# A nanobody against an actinomycete transcriptional regulator

The target is a transcriptional regulator from Actinomycetes.

Target sequence: MNTYTARATREENWWTITVDEVPGLFTQAKRLDQIPSMVRDALTLFPEVETNPDQAQINVIPDPTYADKAAMVIKLQHASQAAQEKATAAAHATAKDFYHSGLTYRDIGKLLEVSFQHAQKLASTS

Starting nanobody, numbered sequentially rather than by an antibody scheme: QVQLVESGGGLVQPGGSLRLSCAASGFTLSSFNNYWVRQAPGKGPEWLSHMSPGGSSTKYTDSVKGRFTISRDNAKNTLYLQMNSLKPDDTAVYYCVAVKFGSPRPLYWGQGTQVTVSS

A model of the two together, with the target as the first chain:
């Protein structure tokens, strides 16, 4: 299975595509999700390089201008998800500790800024 | 009847210029990806340049970038390759190619025109 690196640059209203491994393979696509199929189609013009274009793995690399900004957003989204998971785990552990210490579910809810029903759920799950 | 016919090849001295033409009939060039391809004796085909269907994008391999210019006259349905600063290594048969990717995938080649760069 051959892997190809498709570099996409924005030119007017199109993504213009070059492939590092195949000098002279040039094509374009309207949308990023179309790039693998456009590259596979273009690979049919290079049978000496690729005998099985439909099976080619296409790694799409957008222009760093777009890719770097998008990667920062994705990184922040992943950090937010990880922080939420940690907060949920801490809430469970803390609610159980408070309940074991003798606090009521109403006091636990006030301390954790949740309803007493939510505090009860937090303190009673494994 | 679909046809691509190249012309404008010939013998030229190093450093000289040539303009190749590729007249299309039976289909519209601007609906297709257009390429110039050359093949030197004993070598595989080299895909030199591309023009997008709408004409908004042109690309070149490093071997010809800055020396060759692809253009298209849509009214004449004709693709061009302006070749400047020609070198002996540019000696080859030059083909124009038109392809519309998808299903079906029509692909047309011209018959080629010989370019010889020699003292």
């Amino acid at each position: 299975m051959n892997t190809y690196t498709a570099r996409a640059t924005r030119e007017e209203n199109w993504w213009t595509i070059t492939v590092d491994e195949v000098p002279g393979l040039f094509t374009q696509a309207k949308r990023l999700d179309q790039i693998p199929s456009m590259v596979r189609d273009a690979l049919t013009l290079f049978p000496e390089v690729e005998t099985n274009p439909d099976q080619a793995q296409i790694n799409v690399i957008p222009d760093p201008t777009y890719a770097d900004k998008a990667a920062m957003v994705i990184k922040l989204q992943h950090a937010s998800q990880a922080a939420q998971e940690k907060a949920t785990a801490a809430a469970h552990a803390t609610a159980k500790d408070f309940y074991h210490s003798g606090l009521t579910y109403r006091d636990i809810g006030k301390l954790l800024e949740v309803s007493f029903q939510h505090a009860q759920k937090l303190a009673s799950t494994s | 009847q679909v046809q691509l016919v190249e012309s404008g090849g010939g013998l030229v001295q190093p450093g000289g210029s040539l303009r190749l033409s590729c007249a299309a009939s039976g289909f519209t060039l601007s609906s297709f990806n257009n390429y110039w391809v050359r093949q030197a004796p004993g070598k595989g085909p080299e895909w030199l340049s591309h023009m997008s269907p709408g004409g908004s994008s042109t690309k070149y391999t490093d071997s010809v970038k800055g020396r060759f210019t692809i253009s298209r006259d849509n009214a004449k349905n004709t693709l061009y390759l302006q070749m400047n600063s020609l070198k002996p290594d540019d000696t080859a048969v030059y083909y124009c190619v038109a392809v519309k990717f998808g299903s079906p995938r029509p692909l047309y080649w011209g018959q080629g025109t010989q370019v010889t760069v020699s003292s």

Every structure and binding outcome here is a computed prediction, and none has been measured.

## The CDR2 and CDR3 loops

Trial 1 swaps the binder's serine 57 to asparagine, phenylalanine 101 to leucine and glycine 102 to aspartate. Our model suggests that these swaps severely hinder recognition of the target. In the starting design, Ser57 of CDR2 hydrogen-bonds to target Glu11 and Thr16. In CDR3, Phe101 lies against Met38, Asp41, Ala42 and Leu45 of a target helix, and the Gly102 backbone hydrogen-bonds to that same Asp41. The variant has no reliable pose. Repulsion between the two aspartates could contribute, as could losing the ring, but neither is isolated. The starting design remains the incumbent, the best design so far and the basis for the next trial.

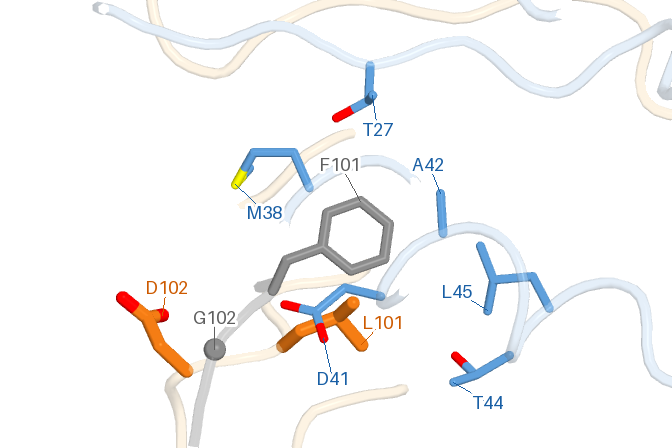
Phenylalanine 101 to leucine and glycine 102 to aspartate are laid onto the earlier pose near target Met38, Asp41 and Leu45, with old side chains gray, new ones orange and target residues blue. The close-ups each come from a single predicted structure, whose polar contacts are dashed; only those that persist from model to model count as bonds in the text.

Trial 2 swaps serine 52 to proline and glycine 55 to serine in CDR2. If both are applied, binding is predicted to go up. Pro52 rests against target Gln28 as the serine did, and position 55 has no lasting contact before or after. Binder His50, however, gains packing against target Thr27. Proline restricts the backbone and may hold the loop in a better-fitting shape, though this trial cannot divide the credit. Both swaps carry forward.

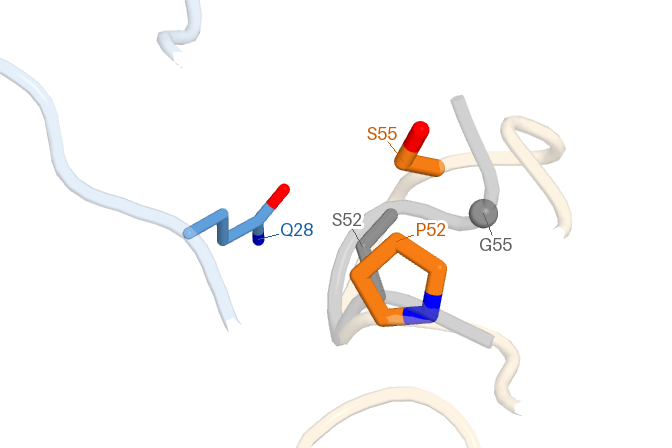
Serine 52 to proline and glycine 55 to serine are shown with target Gln28.

Trial 3 swaps leucine 107 to valine in CDR3, which appears to have almost no effect on predicted binding. Both branched hydrophobic side chains reach target Leu45. Binder Val99 now packs there too, without evident benefit. The incumbent keeps Leu107.

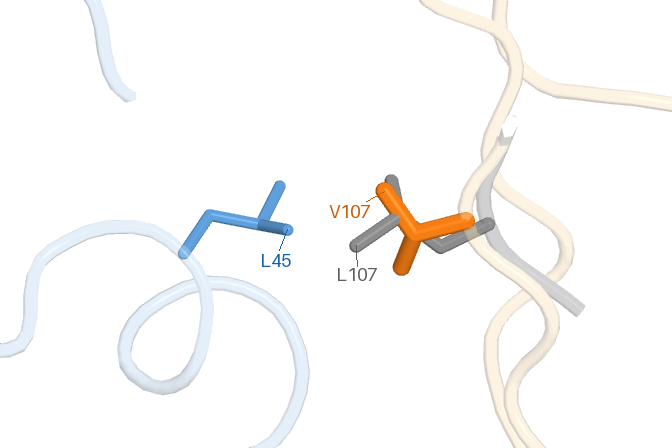
Leucine 107 to valine is shown beside target Leu45.

Trial 4 swaps valine 99 to isoleucine, arginine 105 to valine and leucine 107 to tyrosine, all in CDR3. With these swaps, computed binding comes out far weaker than for the incumbent. Beforehand, Arg105 forms a salt bridge with target Asp41 and leans on target Thr44, while Leu107 meets target Leu45 and Val99 grazes it. The variant cannot be placed with confidence. It removes a charge pair and may crowd the target leucine, and the incumbent stands.

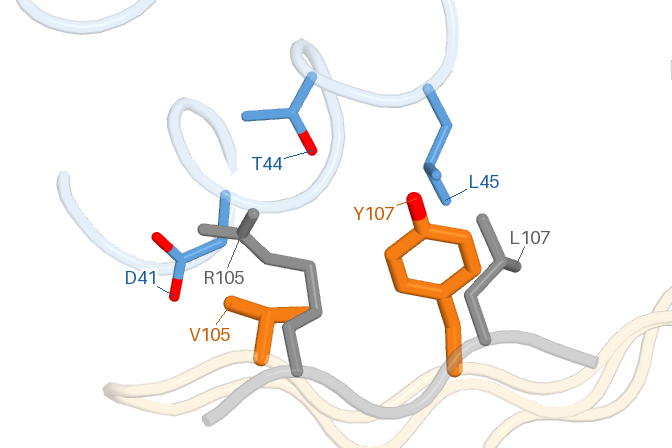
Arginine 105 to valine and leucine 107 to tyrosine are shown with target Asp41, Thr44 and Leu45.

## Target Phe26 and the neighboring helix

Trial 5 takes tyrosine 35 to isoleucine in CDR1. Swapped into the incumbent, it sharply impairs modelled binding. Tyr35 hydrogen-bonds to the backbone of Phe26, in a target strand, whereas the variant finds no convincing pose. Isoleucine is shorter and has no hydroxyl, so the lost bond is a likely cause. Tyr35 stays.

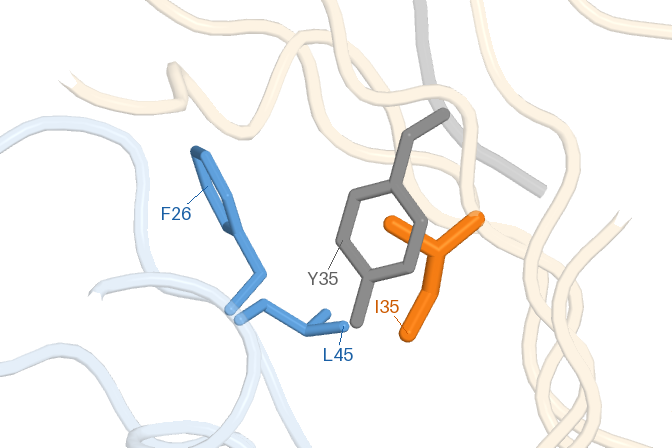
Tyrosine 35 to isoleucine is shown with target Phe26 and Leu45.

Trial 6 swaps arginine 105 to lysine, proline 106 to glutamate and leucine 107 to valine in CDR3. Our model suggests that the combination enhances recognition of the target. Lys105 preserves the salt bridge to target Asp41 and hydrogen-bonds to target Thr44, where arginine only packed. Val107 keeps the hydrophobic contact with target Leu45, and binder Val99 joins it. Position 106 holds no steady contact either way, so any effect there is probably indirect, perhaps through loop shape. All three swaps enter the incumbent.

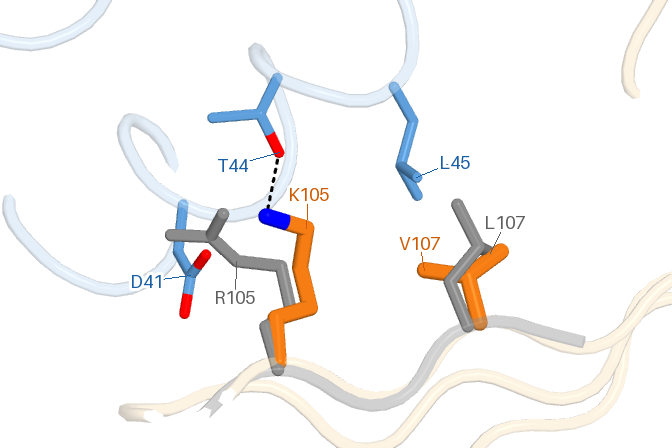
Arginine 105 to lysine and leucine 107 to valine are shown with target Asp41, Thr44 and Leu45.

Trial 7 swaps serine 57 to valine, phenylalanine 101 to tryptophan and lysine 105 to threonine. If these are applied, binding is expected to stay roughly flat. Val57 trades a hydrogen bond to target Glu11 for packing against target Glu11 and Glu12. Trp101 still covers target Asp41, Ala42 and Leu45, but not Met38, and Thr105 gives up both of the lysine's interactions. Binder Thr61 also loses target Phe26, and binder Gly102 its bond to target Asp41. The contacts do not explain why these losses cost so little, but the salt bridge seems dispensable in this combination. The incumbent is unchanged.

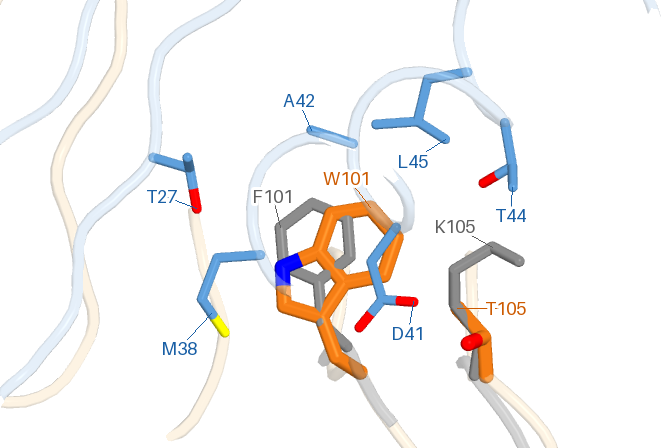
Phenylalanine 101 to tryptophan and lysine 105 to threonine are shown with target Met38, Asp41, Ala42, Thr44 and Leu45.

Trial 8 swaps phenylalanine 101 to lysine, which appears to impair predicted binding greatly. The phenyl ring lies across a largely nonpolar patch formed by target Met38, Ala42 and Leu45, and with lysine no dependable pose emerges. Although target Asp41 offers an opposite charge nearby, a flexible, charged chain is probably a poor substitute for a flat hydrophobic face. Phe101 stays.

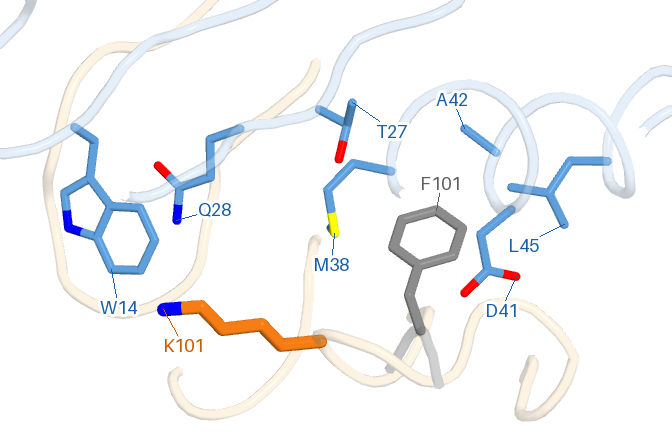
Phenylalanine 101 to lysine is laid onto the earlier pose near target Met38, Asp41, Ala42 and Leu45.

Trial 9 swaps valine 107 to methionine. With this swap, modelled binding comes out much weaker than for the incumbent. Val107 sits against target Leu45, while the variant has no trustworthy placement. Since leucine and valine both serve here, hydrophobicity alone seems insufficient, and the site may prefer a compact, branched shape to a long, flexible one. Val107 is retained.

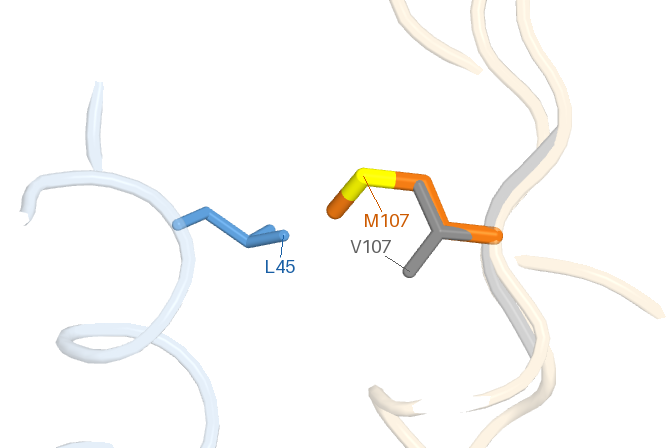
Valine 107 to methionine is laid onto the earlier pose beside target Leu45.

Trial 10 takes tyrosine 35 to arginine, proline 53 to arginine and phenylalanine 101 to tyrosine, one in each CDR. Swapped into the incumbent, they heavily impair predicted binding. They alter the residues that bond to target Phe26, brush target Gln28 and cover the target helix, respectively, and no clear pose remains. Two bulky charges and an added hydroxyl may be hard to accommodate, but their effects cannot be separated. None is kept.

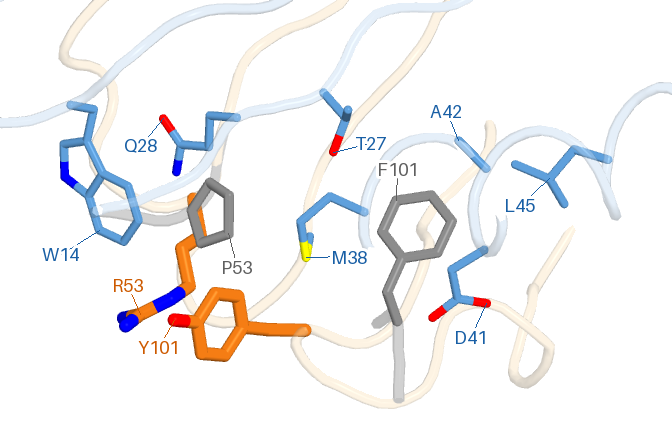
Phenylalanine 101 to tyrosine and proline 53 to arginine are laid onto the earlier pose near target Trp14, Gln28, Met38 and Leu45.

Trial 11 swaps tyrosine 35 to leucine. Our model suggests that this strongly hinders recognition of the target. Like isoleucine, leucine has no side-chain group that can bond to the backbone of target Phe26, and again the complex is not confidently placed. The position appears to need tyrosine's reach, ring or hydroxyl, and the incumbent keeps it.

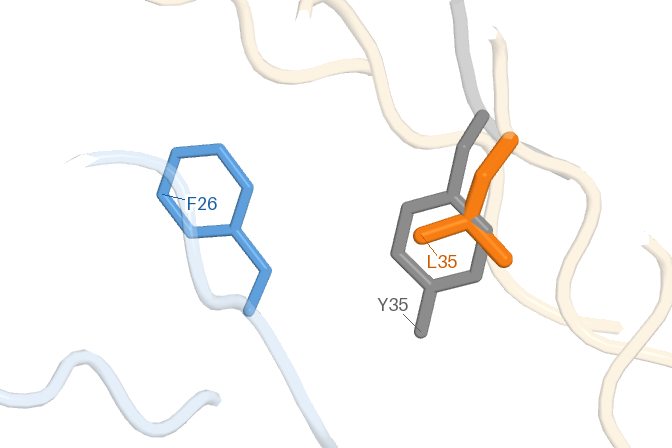
Tyrosine 35 to leucine is shown with target Phe26.

## Around target Glu11, Glu12 and Gln28

Trial 12 swaps tyrosine 35 to leucine, serine 55 to aspartate and serine 57 to arginine. If these are applied, binding is predicted to go down steeply. In the incumbent, Ser55 skims target Glu12 and Ser57 hydrogen-bonds to target Glu11. Arginine might suit these acidic neighbors and aspartate might repel them, but there is no reliable pose to inspect. Leu35 causes a large drop by itself, so we learn little about the two CDR2 swaps. The incumbent stands.

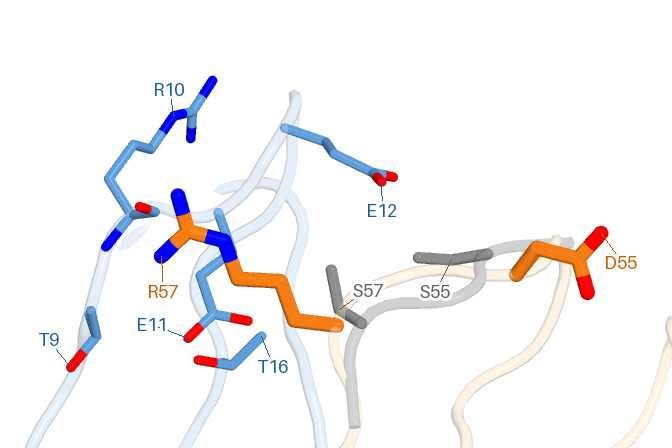
Serine 57 to arginine and serine 55 to aspartate are laid onto the earlier pose near target Arg10, Glu11, Glu12 and Thr16.

Trial 13 swaps proline 52 to asparagine and serine 55 to glycine. The pair appears to impair computed binding. Asn52 keeps the packing against target Gln28 and adds a hydrogen bond to it. However, Gly55 loses the faint contact with target Glu12, and binder His50 no longer meets target Thr27. Both swaps free the backbone, which may cost more than the new bond returns. Neither carries forward.

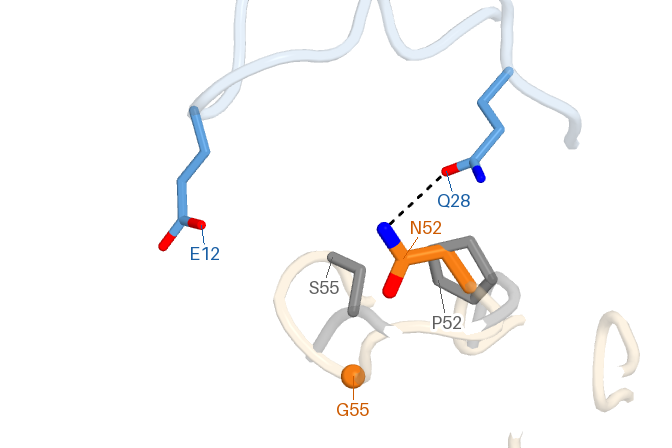
Proline 52 to asparagine and serine 55 to glycine are shown with target Glu12 and Gln28.

Trial 14 swaps proline 52 to asparagine alone. With it, predicted binding comes out weaker than for the incumbent. Asn52 only grazes target Trp14, Thr16 and Gln28, and binder Pro53 takes over the packing against Gln28. Binder His50 again loses target Thr27, this time with Ser55 still in the loop. That supports the inference that Pro52 helps by organizing its neighbors, and the proline stays.

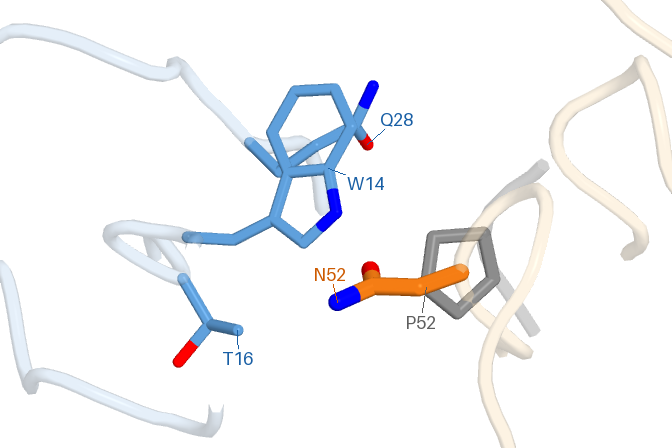
Proline 52 to asparagine is shown with target Trp14, Thr16 and Gln28.

## The helix face and the flank of CDR2

Trial 15 takes phenylalanine 101 to isoleucine. Swapped into the incumbent, it greatly impairs modelled binding. The packing across target Met38, Asp41, Ala42 and Leu45 gives way to an uncertain pose. Isoleucine is hydrophobic but smaller and not flat. Given that tryptophan is tolerated in trial 7, this patch seems to favor a broad aromatic surface. Phe101 remains.

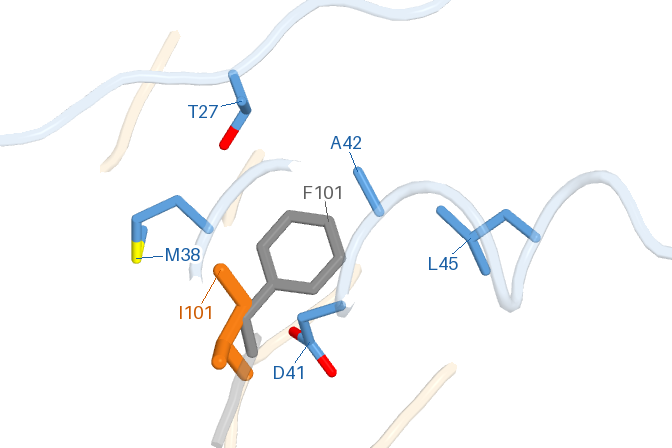
Phenylalanine 101 to isoleucine is shown with target Met38, Asp41, Ala42 and Leu45.

Trial 16 swaps lysine 105 to arginine. Our model suggests that this does not appreciably affect recognition of the target. Arginine keeps the salt bridge to target Asp41 and the hydrogen bond to target Thr44, and adds packing against the latter. The two positive side chains look interchangeable, so the gain in trial 6 may come from Glu106 or from the swaps acting together. The incumbent keeps Lys105.

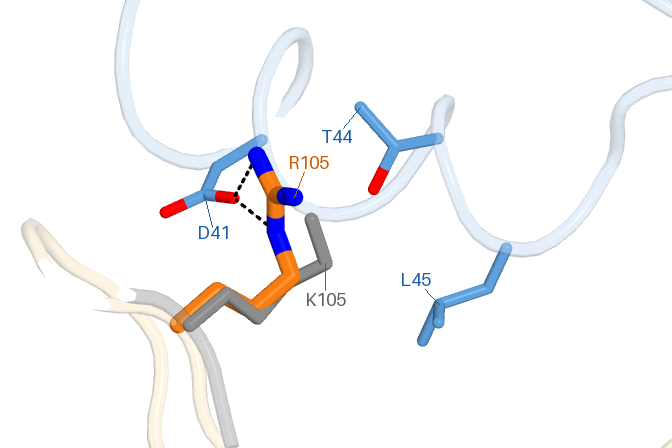
Lysine 105 to arginine is shown with target Asp41, Thr44 and Leu45.

Trial 17 swaps threonine 58 to arginine in CDR2. If it is applied, binding is expected to go up. Neither residue makes a stable contact with the target, yet binder Pro53, Gly54 and Ser56 gain backbone hydrogen bonds to target Gln28, Trp14 and Glu12, respectively. The arginine may help the loop settle against the target, though the contacts do not reveal how. The swap is kept.

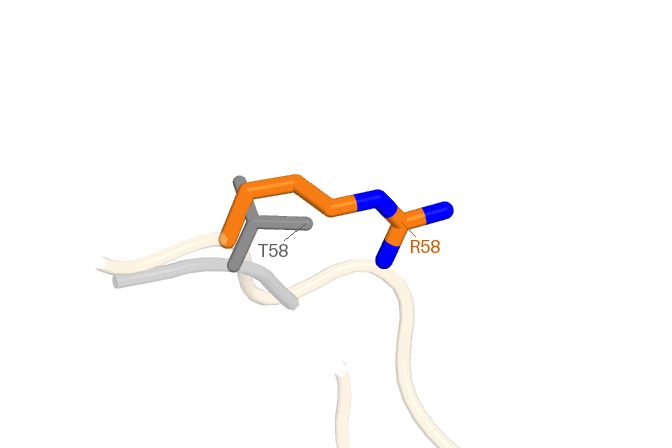
Threonine 58 to arginine is shown with no target residue close enough to be drawn.

## The whole interface

The best design overall is the product of trial 17: QVQLVESGGGLVQPGGSLRLSCAASGFTLSSFNNYWVRQAPGKGPEWLSHMPPGSSSRKYTDSVKGRFTISRDNAKNTLYLQMNSLKPDDTAVYYCVAVKFGSPKEVYWGQGTQVTVSS

It carries serine 52 to proline, glycine 55 to serine, threonine 58 to arginine, arginine 105 to lysine, proline 106 to glutamate and leucine 107 to valine. Its predicted binding is far better than that of the starting design, and its interface is modelled with moderate confidence.

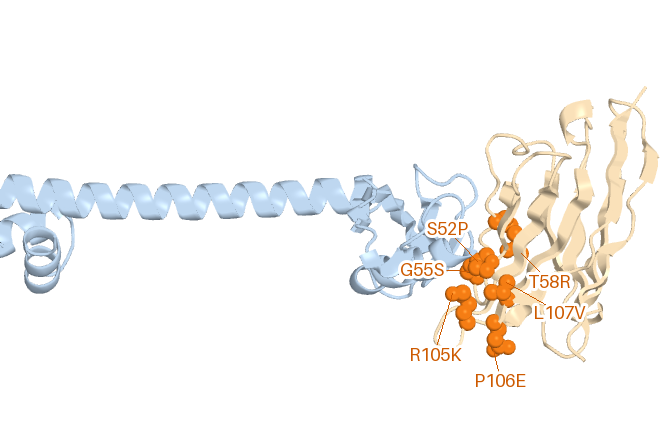
The final complex is shown with the target pale blue, the binder pale orange and the side chains that differ from the start as orange spheres.

Against the target helix, the predictions favor an aromatic ring at binder position 101, where phenylalanine serves and tryptophan is tolerated in one combination. They also favor valine or leucine at 107, beside target Leu45. Lysine or arginine at binder position 105 pairs with target Asp41, although one variant manages without either.

Along the target strands, they favor binder Tyr35 for its bond to the backbone of target Phe26, and a CDR2 containing Pro52 and Arg58, both of which seem to improve their neighbors' contacts. Binder Trp47 rests on target Gly24, Leu45 and Phe46, binder His50 on target Phe26 and Thr27, and binder Lys59 pairs with target Glu11, but no trial tests these positions.

The predictions argue against isoleucine or leucine at binder position 35, asparagine at 52, lysine or isoleucine at 101, and methionine at 107. Overall, they favor keeping the aromatic anchors at 35 and 101 while adjusting the loops around them.